# A nanobody against the AbiEi antitoxin

The target, the transcriptional regulator AbiEi antitoxin or possibly one domain of it: MKLNKNEEWIISYLKGKDYVSPSVIGKTHSQAFGFSETHHSSWASPICLRLVKKGLLLRNDKGHYKLNEI

The starting nanobody: QVKLEESGGGLVQAGGSLRLSCAASGSVSSLFAVGWFRQAPGKEREFVADILWSDGGTYYADSVKGRFTIYRDNYKNTVYLQMNSLKPEDTAVYYCNARDMDEPKQYWGQGTQVTVSS

A model of the two together, with the target as the first chain:
Amino acid sequence: MKLNKNEEWIISYLKGKDYVSPSVIGKTHSQAFGFSETHHSSWASPICLRLVKKGLLLRNDKGHYKLNEI
Amino acid sequence: QVKLEESGGGLVQAGGSLRLSCAASGSVSSLFAVGWFRQAPGKEREFVADILWSDGGTYYADSVKGRFTIYRDNYKNTVYLQMNSLKPEDTAVYYCNARDMDEPKQYWGQGTQVTVSS
Repeated sequence: MKLNKNEEWIISYLKGKDYVSPSVIGKTHSQAFGFSETHHSSWASPICLRLVKKGLLLRNDKGHYKLNEI
Repeated sequence: QVKLEESGGGLVQAGGSLRLSCAASGSVSSLFAVGWFRQAPGKEREFVADILWSDGGTYYADSVKGRFTIYRDNYKNTVYLQMNSLKPEDTAVYYCNARDMDEPKQYWGQGTQVTVSS
């Protein structure tokens, strides 16, 4: 399965974590790469949803994400 | 790769208006957002406004809200910043910025000077 670099980063970031909100995922990514501190959830949500459709993440009823480690 | 080219800066009296343009070329289909930052002498670069490439959603810094409008030409890869009710505090070099969706990468223009005289 081929993943782009932002998808790989999200998977690596979520290792060993419980469910994380898209706002936290986006903020952490922006801080790590020196991006604007805006649009955190708008950036993260579509990427995380693609990863859920690929079977790599789980999404709970609050719209938070964790690795699918099965 | 994406290239950004700014234009529209200049000298204007307080209360006046300017429109900045940012033309994006290259691999623009993977962009997440395009927007503007500014830097005044002796200060850190600060966010001004941006627009999401997918749905046109906008965001503004509090200091410009209600005075500046960002928008995109639907037929061009060009983003505009309409700046109204300009104040001497708006004096800065304005930089276009684009953020990629798929790579942890961003692009900067070379900047355009805006000077607002009192």

The target's site combined helical residues, including Lys5, Asn6, His29, Ser30, Phe33, Ser42, Trp43, Pro46, Ile47 and Arg50, with loop residues such as Asn4, Phe35, Thr38 and His39. The nanobody's CDR1 and CDR2 loops met the stretch from Thr38 to Trp43, while CDR3 ran past Asn4, Lys5 and Asn6 and reached Phe35. Numbering is sequential along each chain and follows no antibody scheme.

However believable they seem, the binding effects and structures described here were computed and never measured. Each design was built from the running best and compared with it.

## CDR3 and the helical surface

The first design combined F32N, M101I and Q106V, and predicted affinity fell. In CDR1, Phe32 had lain against the target's His39, Ser42 and Trp43, whereas the smaller asparagine reached only Trp43, hydrogen-bonding to its backbone. In CDR3, Ile101 traded the target's Pro46 for Arg50, and Val106 gave up a hydrogen bond to the backbone of the target's Gly34. Losing the aromatic ring may have mattered, but the whole pose shifted, obscuring each replacement's effect.

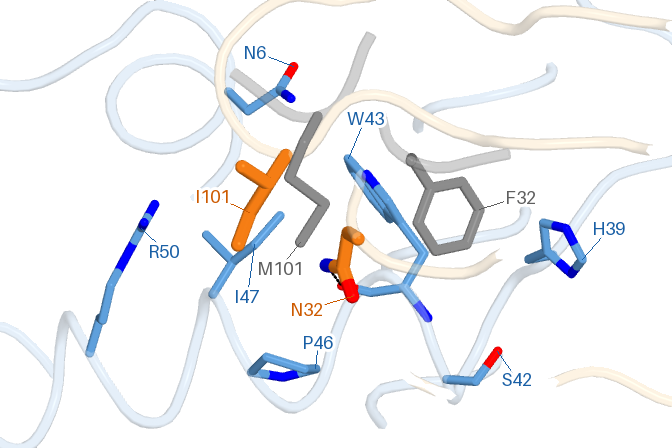
M101I and F32N near the target's His39, Trp43 and Ile47, with old side chains gray, new ones orange and target residues blue. These views use one predicted model apiece and draw its polar contacts as dashes; the discussion ignores those that don't recur across predictions.

With D55G, M101H and D102F, the modelled interaction got stronger. His101 kept methionine's contacts with the target's Asn6, Pro46 and Ile47, and also packed against Trp43 and hydrogen-bonded to its backbone. Histidine's polar ring can do both jobs. Phe102 lost aspartate's hydrogen bond to the target's Asn4 but still rested on it, preserving the backbone pairing with Lys5 and Asn6. Position 55 made no lasting contact either way. Although credit could not be divided, all three replacements entered the running best.

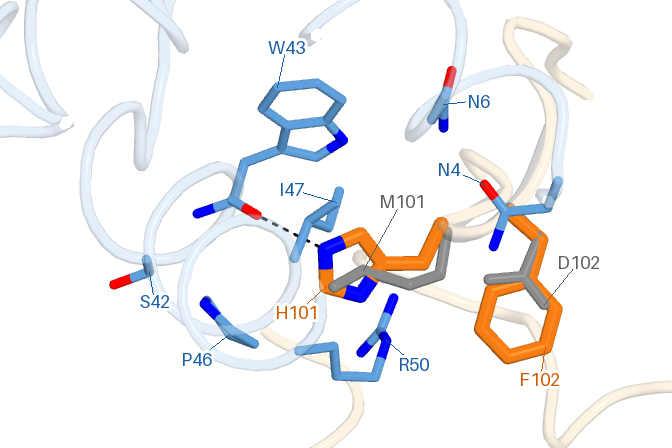
M101H and D102F beside the target's Asn4, Asn6, Trp43 and Ile47.

## Around the target's Thr38 and His39

D50L, T58I and D100P gave a far poorer predicted binder, with no reliable placement on the target. Asp50 in CDR2 had hydrogen-bonded to the target's Thr38 and His39, which a leucine side chain cannot do. The binder's Thr58 and Asp100 had only grazed the target, though proline could also have constrained CDR3.

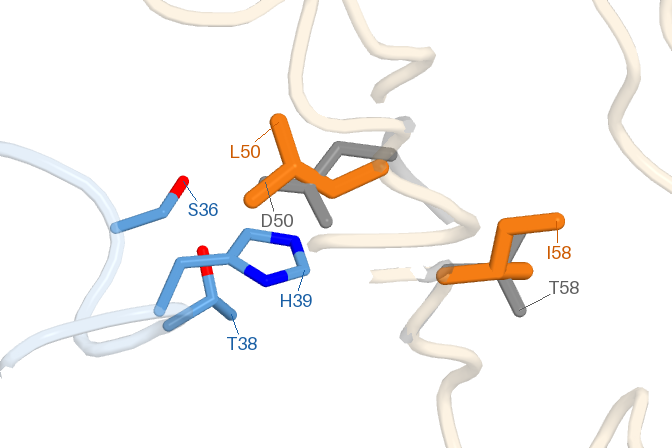
D50L and T58I laid onto the earlier pose, near the target's Thr38 and His39.

A design carrying F32L and Y59N was much less likely to bind, by the model. Both replacements removed rings: Phe32 had covered the target's His39, Ser42 and Trp43, and Tyr59 in CDR2 had leaned on its Thr38. Smaller side chains may have left these surfaces uncovered, but no dependable pose emerged to show it.

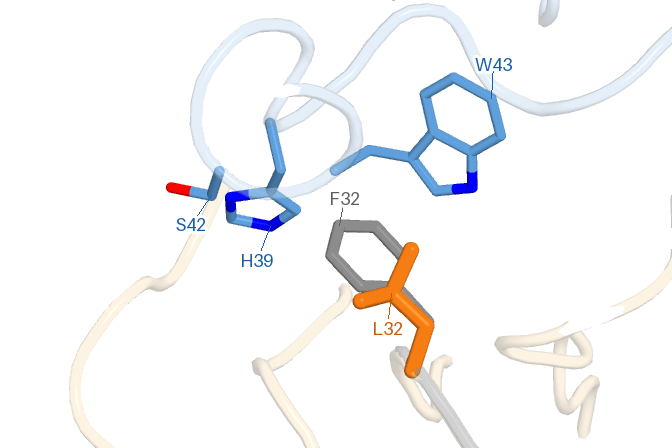
F32L superimposed on the earlier pose, with the target's His39, Ser42 and Trp43.

Predicted affinity fell sharply with F32W, F102L and E103Y, and the complex could not be modelled with confidence. Tryptophan kept position 32 aromatic but may have been too bulky for the space beside the target's Trp43. The other replacements changed the CDR3 segment paired with the target's Lys5 and Asn6, so the cause could equally have lain there.

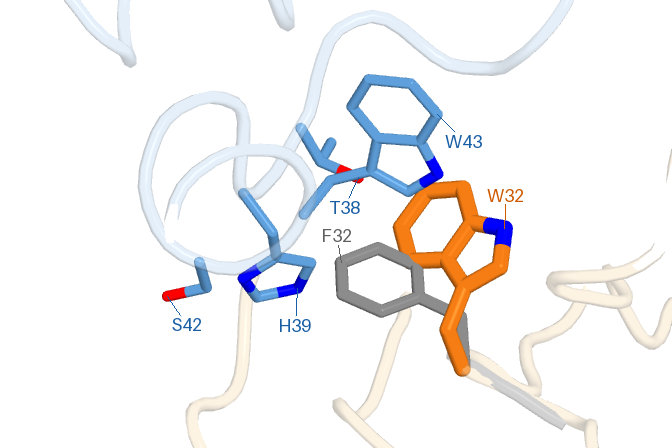
F32W placed on the earlier pose, beside the target's His39 and Trp43.

## CDR3 along the target's Asn4, Lys5 and Asn6

The next design, with A33P, G57S and F102D, was predicted to bind far more weakly. Asp102 recovered its hydrogen bond to the target's Asn4 and formed a salt bridge with Arg50. Neither Pro33 nor Ser57 in the binder made steady contact, while its Phe32, Phe47 and Pro104 lost their respective contacts with the target's His39, Ser36 and Phe35. The new charge pair apparently could not offset looser packing elsewhere.

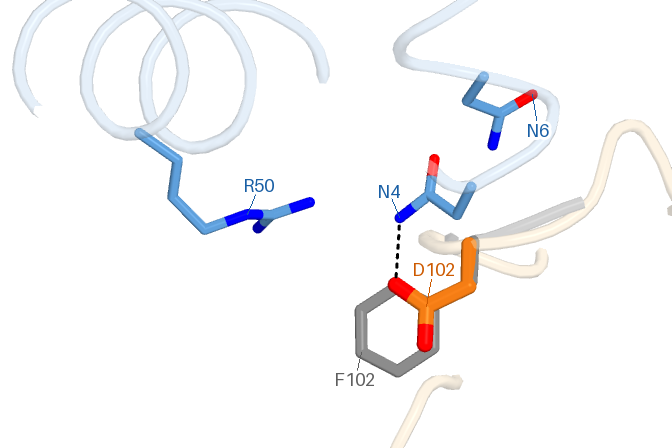
F102D with the target's Asn4, Asn6 and Arg50.

Y59L together with D100L made the modelled interaction much weaker. Leu59 still met the target's Thr38, and Leu100 lost only a faint contact with its Asn6. However, the binder's Arg99 lost its hydrogen bond to the target's His29, and Phe102 and Glu103 lost their hold on its Lys5, despite new contacts with Trp43 and Arg50. Asp100 may have helped to shape CDR3.

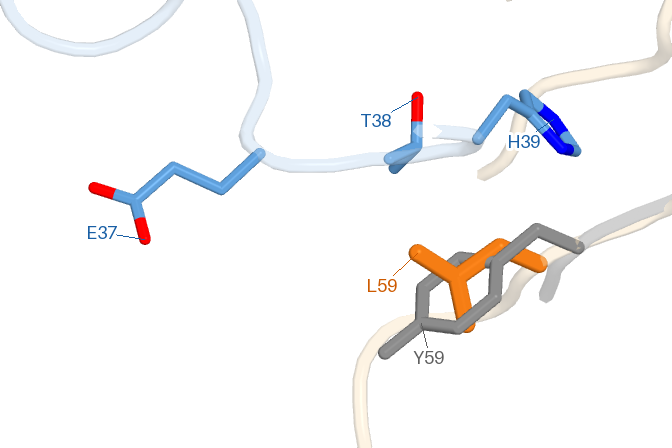
Y59L next to the target's Glu37, Thr38 and His39.

For E103H with K105I, predicted affinity dropped steeply. His103 packed against the target's Lys5 as glutamate had, but its backbone no longer hydrogen-bonded to Asn6. Position 105 only brushed the target's Phe35 before and after. Removing a negative charge beside a lysine could have been costly, although no salt bridge had been seen there.

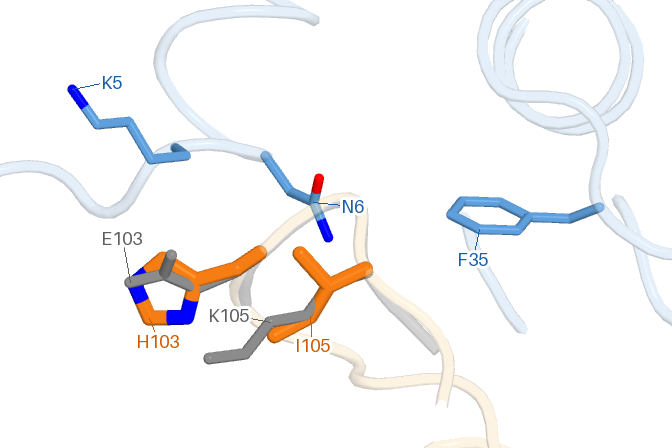
E103H and K105I near the target's Lys5, Asn6 and Phe35.

Combining D50Y, T58L and F102P produced a much poorer predicted binder that found no trustworthy pose. Tyrosine put a large ring where the binder's Asp50 had bonded to the target's Thr38 and His39. Proline lacks a backbone NH and could have broken the pairing of position 102 with the target's Lys5 and Asn6. Position 58 had little contact to lose.

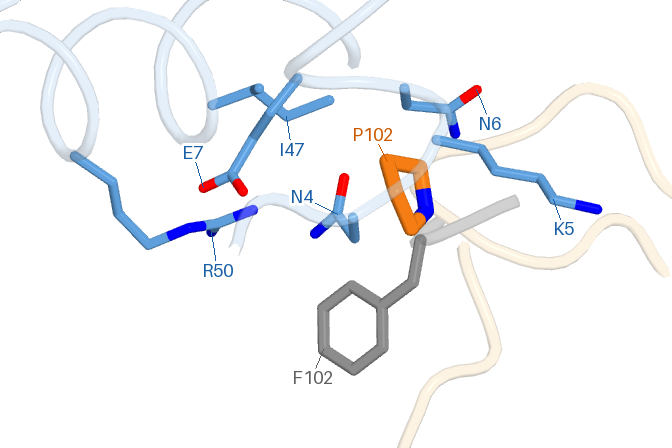
F102P overlaid on the earlier pose, by the target's Asn4, Lys5 and Asn6.

## Beside the target's Phe35 and Thr38

The design with A33N and K105V was more likely to bind, by the model, and became the running best. Asn33 in CDR1 just reached the target's Thr38 and His39, where alanine had made no steady contact, and Val105 skimmed its Phe35 as lysine had. These light contacts did not explain the gain. The binder's Phe47 even left the target's Ser36, and Glu103 lost its backbone bond to the target's Asn6, suggesting that this bond was dispensable.

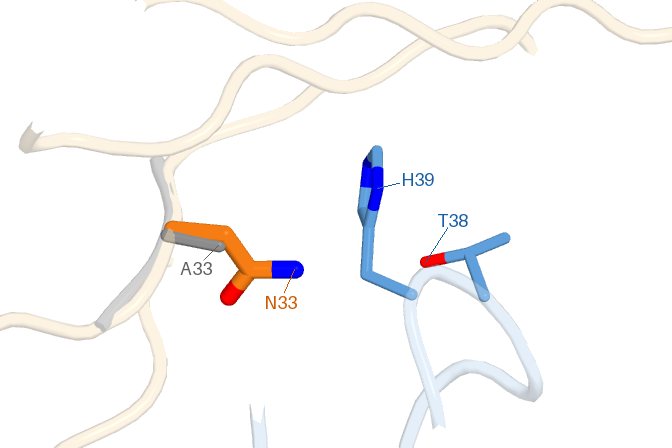
A33N beside the target's Thr38 and His39.

After F102E, P104S and V105A, the modelled interaction was far weaker and the pose uncertain. The binder's Pro104 had nestled among the target's Lys5, Phe33 and Phe35. Serine offers less nonpolar surface and a more flexible backbone, so it may have loosened that fit. The design also lost the ring resting on the target's Asn4 and shortened the side chain near its Phe35.

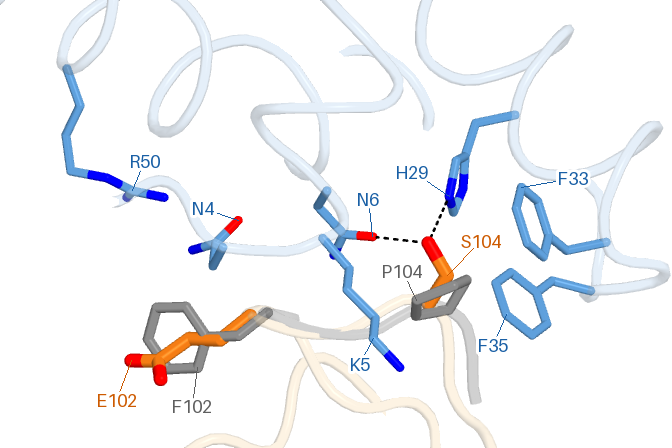
P104S and F102E among the target's Asn4, Lys5, Phe33 and Phe35.

D50N, P104I and Q106Y left the nanobody much less likely to bind, by the model, without a convincing placement. Asparagine has aspartate's size but lacks its charge, which may have mattered at the target's Thr38 and His39. Isoleucine kept position 104 nonpolar without proline's rigidity, and tyrosine added bulk where Gln106 had lain on the target's Phe35.

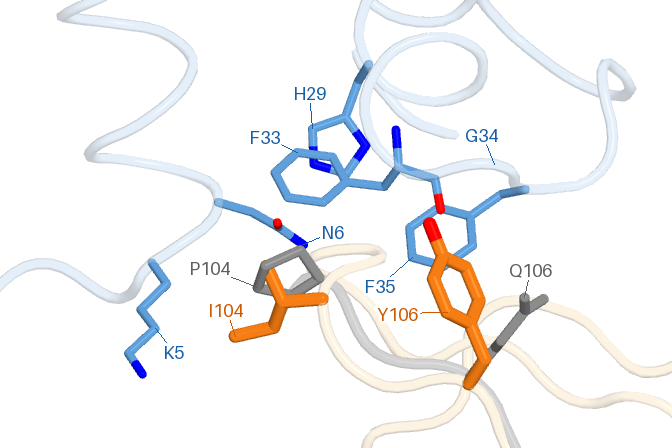
P104I and Q106Y set onto the earlier pose, near the target's Lys5, Phe33 and Phe35.

## The CDR2 and CDR3 contacts together

A large fall in predicted affinity followed Y59P and F102A. Pro59 touched the target's His39 in place of Thr38, and proline may have strained the binder's strand. Ala102 retained the contact with the target's Asn4 and the backbone pairing with Lys5 and Asn6, but offered much less surface than phenylalanine. That pairing alone was apparently insufficient.

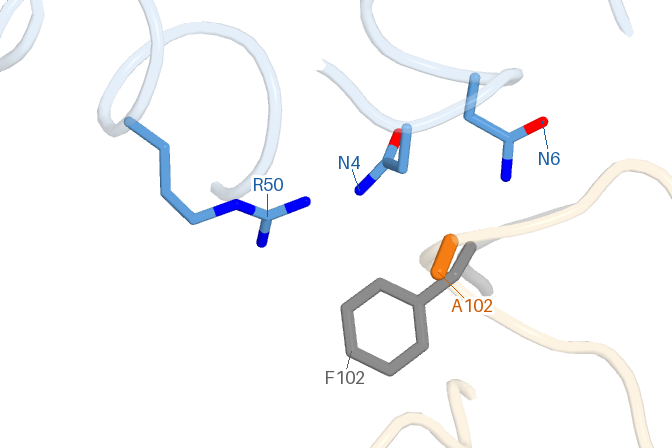
F102A facing the target's Asn4, Asn6 and Arg50.

With H101A and F102D, the nanobody was predicted to bind much more weakly. Ala101 kept its backbone bond to the target's Asn6 but lost histidine's packing on Trp43 and Ile47 and its hydrogen bond to the Trp43 backbone. Asp102 added hydrogen bonds to the target's Asn4 and Asn6. These seemingly did not make up for removing both rings.

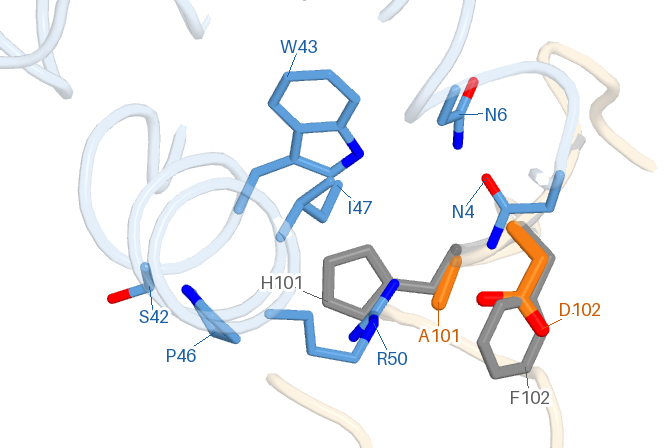
F102D and H101A with the target's Asn4, Asn6, Trp43 and Ile47.

The pair D50E and Y59K yielded a far poorer predicted binder. Glu50 still hydrogen-bonded to the target's Thr38 and His39, while Lys59 packed on His39 instead of Thr38. The longer acid may have fitted awkwardly, or the tyrosine ring may have been missed, but the contacts did not settle which.

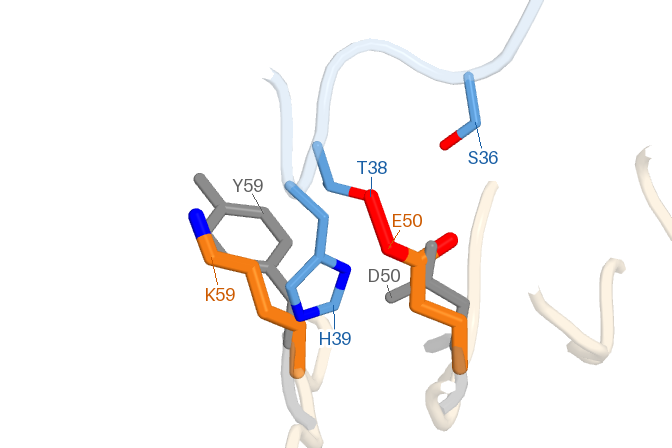
D50E and Y59K by the target's Ser36, Thr38 and His39.

D50L, F102Y and E103Q sharply lowered predicted affinity and left the binding arrangement unresolved. The CDR3 replacements were modest, adding a hydroxyl near the target's Asn4 and removing a charge near its Lys5. Leucine again removed the side chain that bonded to the target's Thr38 and His39, a plausible cause shared with the earlier D50L design.

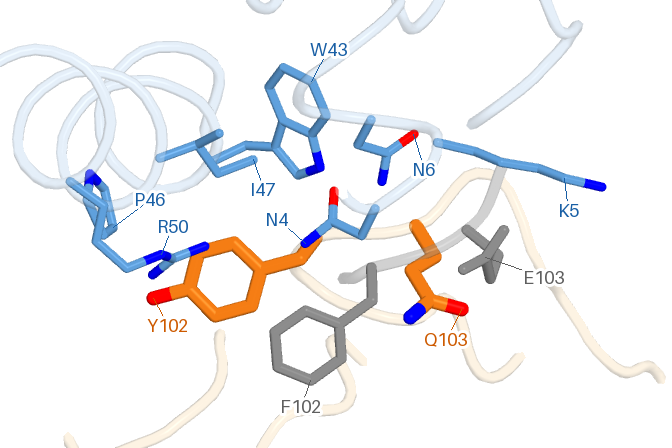
F102Y and E103Q laid over the earlier pose, beside the target's Asn4, Lys5 and Asn6.

## CDR1 and CDR2 at the edge of the site

Predicted affinity rose with S30R and L31I, and both were carried into the running best. Neither CDR1 position made steady contact with the target, before or after. An effect on the loop presenting the binder's Phe32 was conceivable, but the contacts offered no explanation.

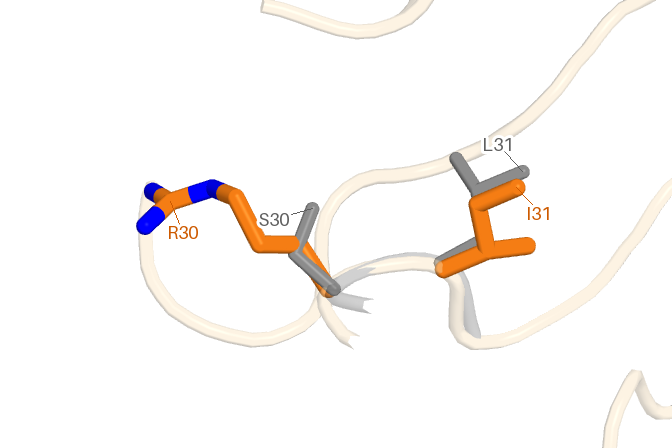
S30R and L31I, with no target residue close enough to be drawn.

A design with L52I, Y59L and E103Y was predicted to bind more weakly. In CDR2, Ile52 kept leucine's contact with the target's His39 but lost Ser42, perhaps because isoleucine branches closer to the backbone. Leu59 still touched the target's Thr38 and His39, and Tyr103 its Lys5, so similar contacts did not guarantee an equal prediction.

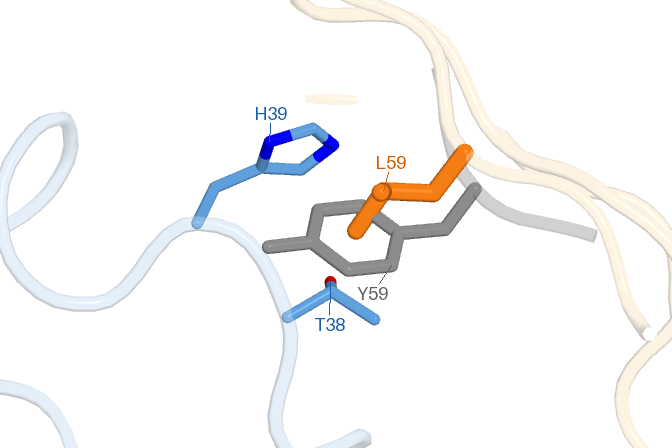
Y59L against the target's Thr38 and His39.

## The whole interface

The overall best design carried S30R, L31I, A33N, D55G, M101H, D102F and K105V. It was a far better predicted binder than the start, with a confidently modelled interface.

Its sequence: QVKLEESGGGLVQAGGSLRLSCAASGSVSRIFNVGWFRQAPGKEREFVADILWSGGGTYYADSVKGRFTIYRDNYKNTVYLQMNSLKPEDTAVYYCNARDHFEPVQYWGQGTQVTVSS

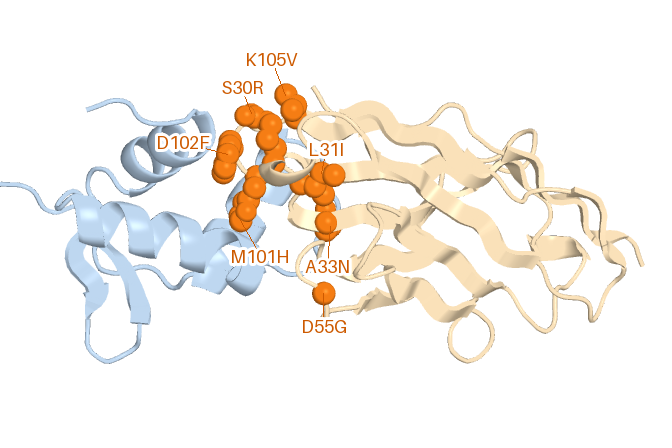
The final complex, with the target pale blue, the binder pale orange and side chains that differ from the start as orange spheres.

Because replacements always came in groups, preferences at single positions remained inferences. Around the target's Thr38, His39, Ser42 and Trp43, the predictions favored a binder with a short acid, Asp50, for hydrogen bonding, surrounded by packing from Phe32, Leu52 and Tyr59.

In CDR3, they favored His101, a polar ring that both packed and hydrogen-bonded at the target's Trp43, and aromatic Phe102, whose backbone paired with the target's Lys5 and Asn6. Glu103 lay against the target's Lys5, rigid Pro104 against its Lys5 and Phe33, and Gln106 against its Phe35. The binder's Arg99, never replaced, hydrogen-bonded to the target's His29 and Ser30 and packed on its Phe35 and Trp43.

The predictions argued against resizing or neutralizing the binder's Asp50, replacing Glu103, or giving up the rings at positions 32, 59, 101, 102 and 104. They also disfavored the designs that introduced prolines into the binding loops, and those that regained polar contacts at position 102 while losing packing elsewhere.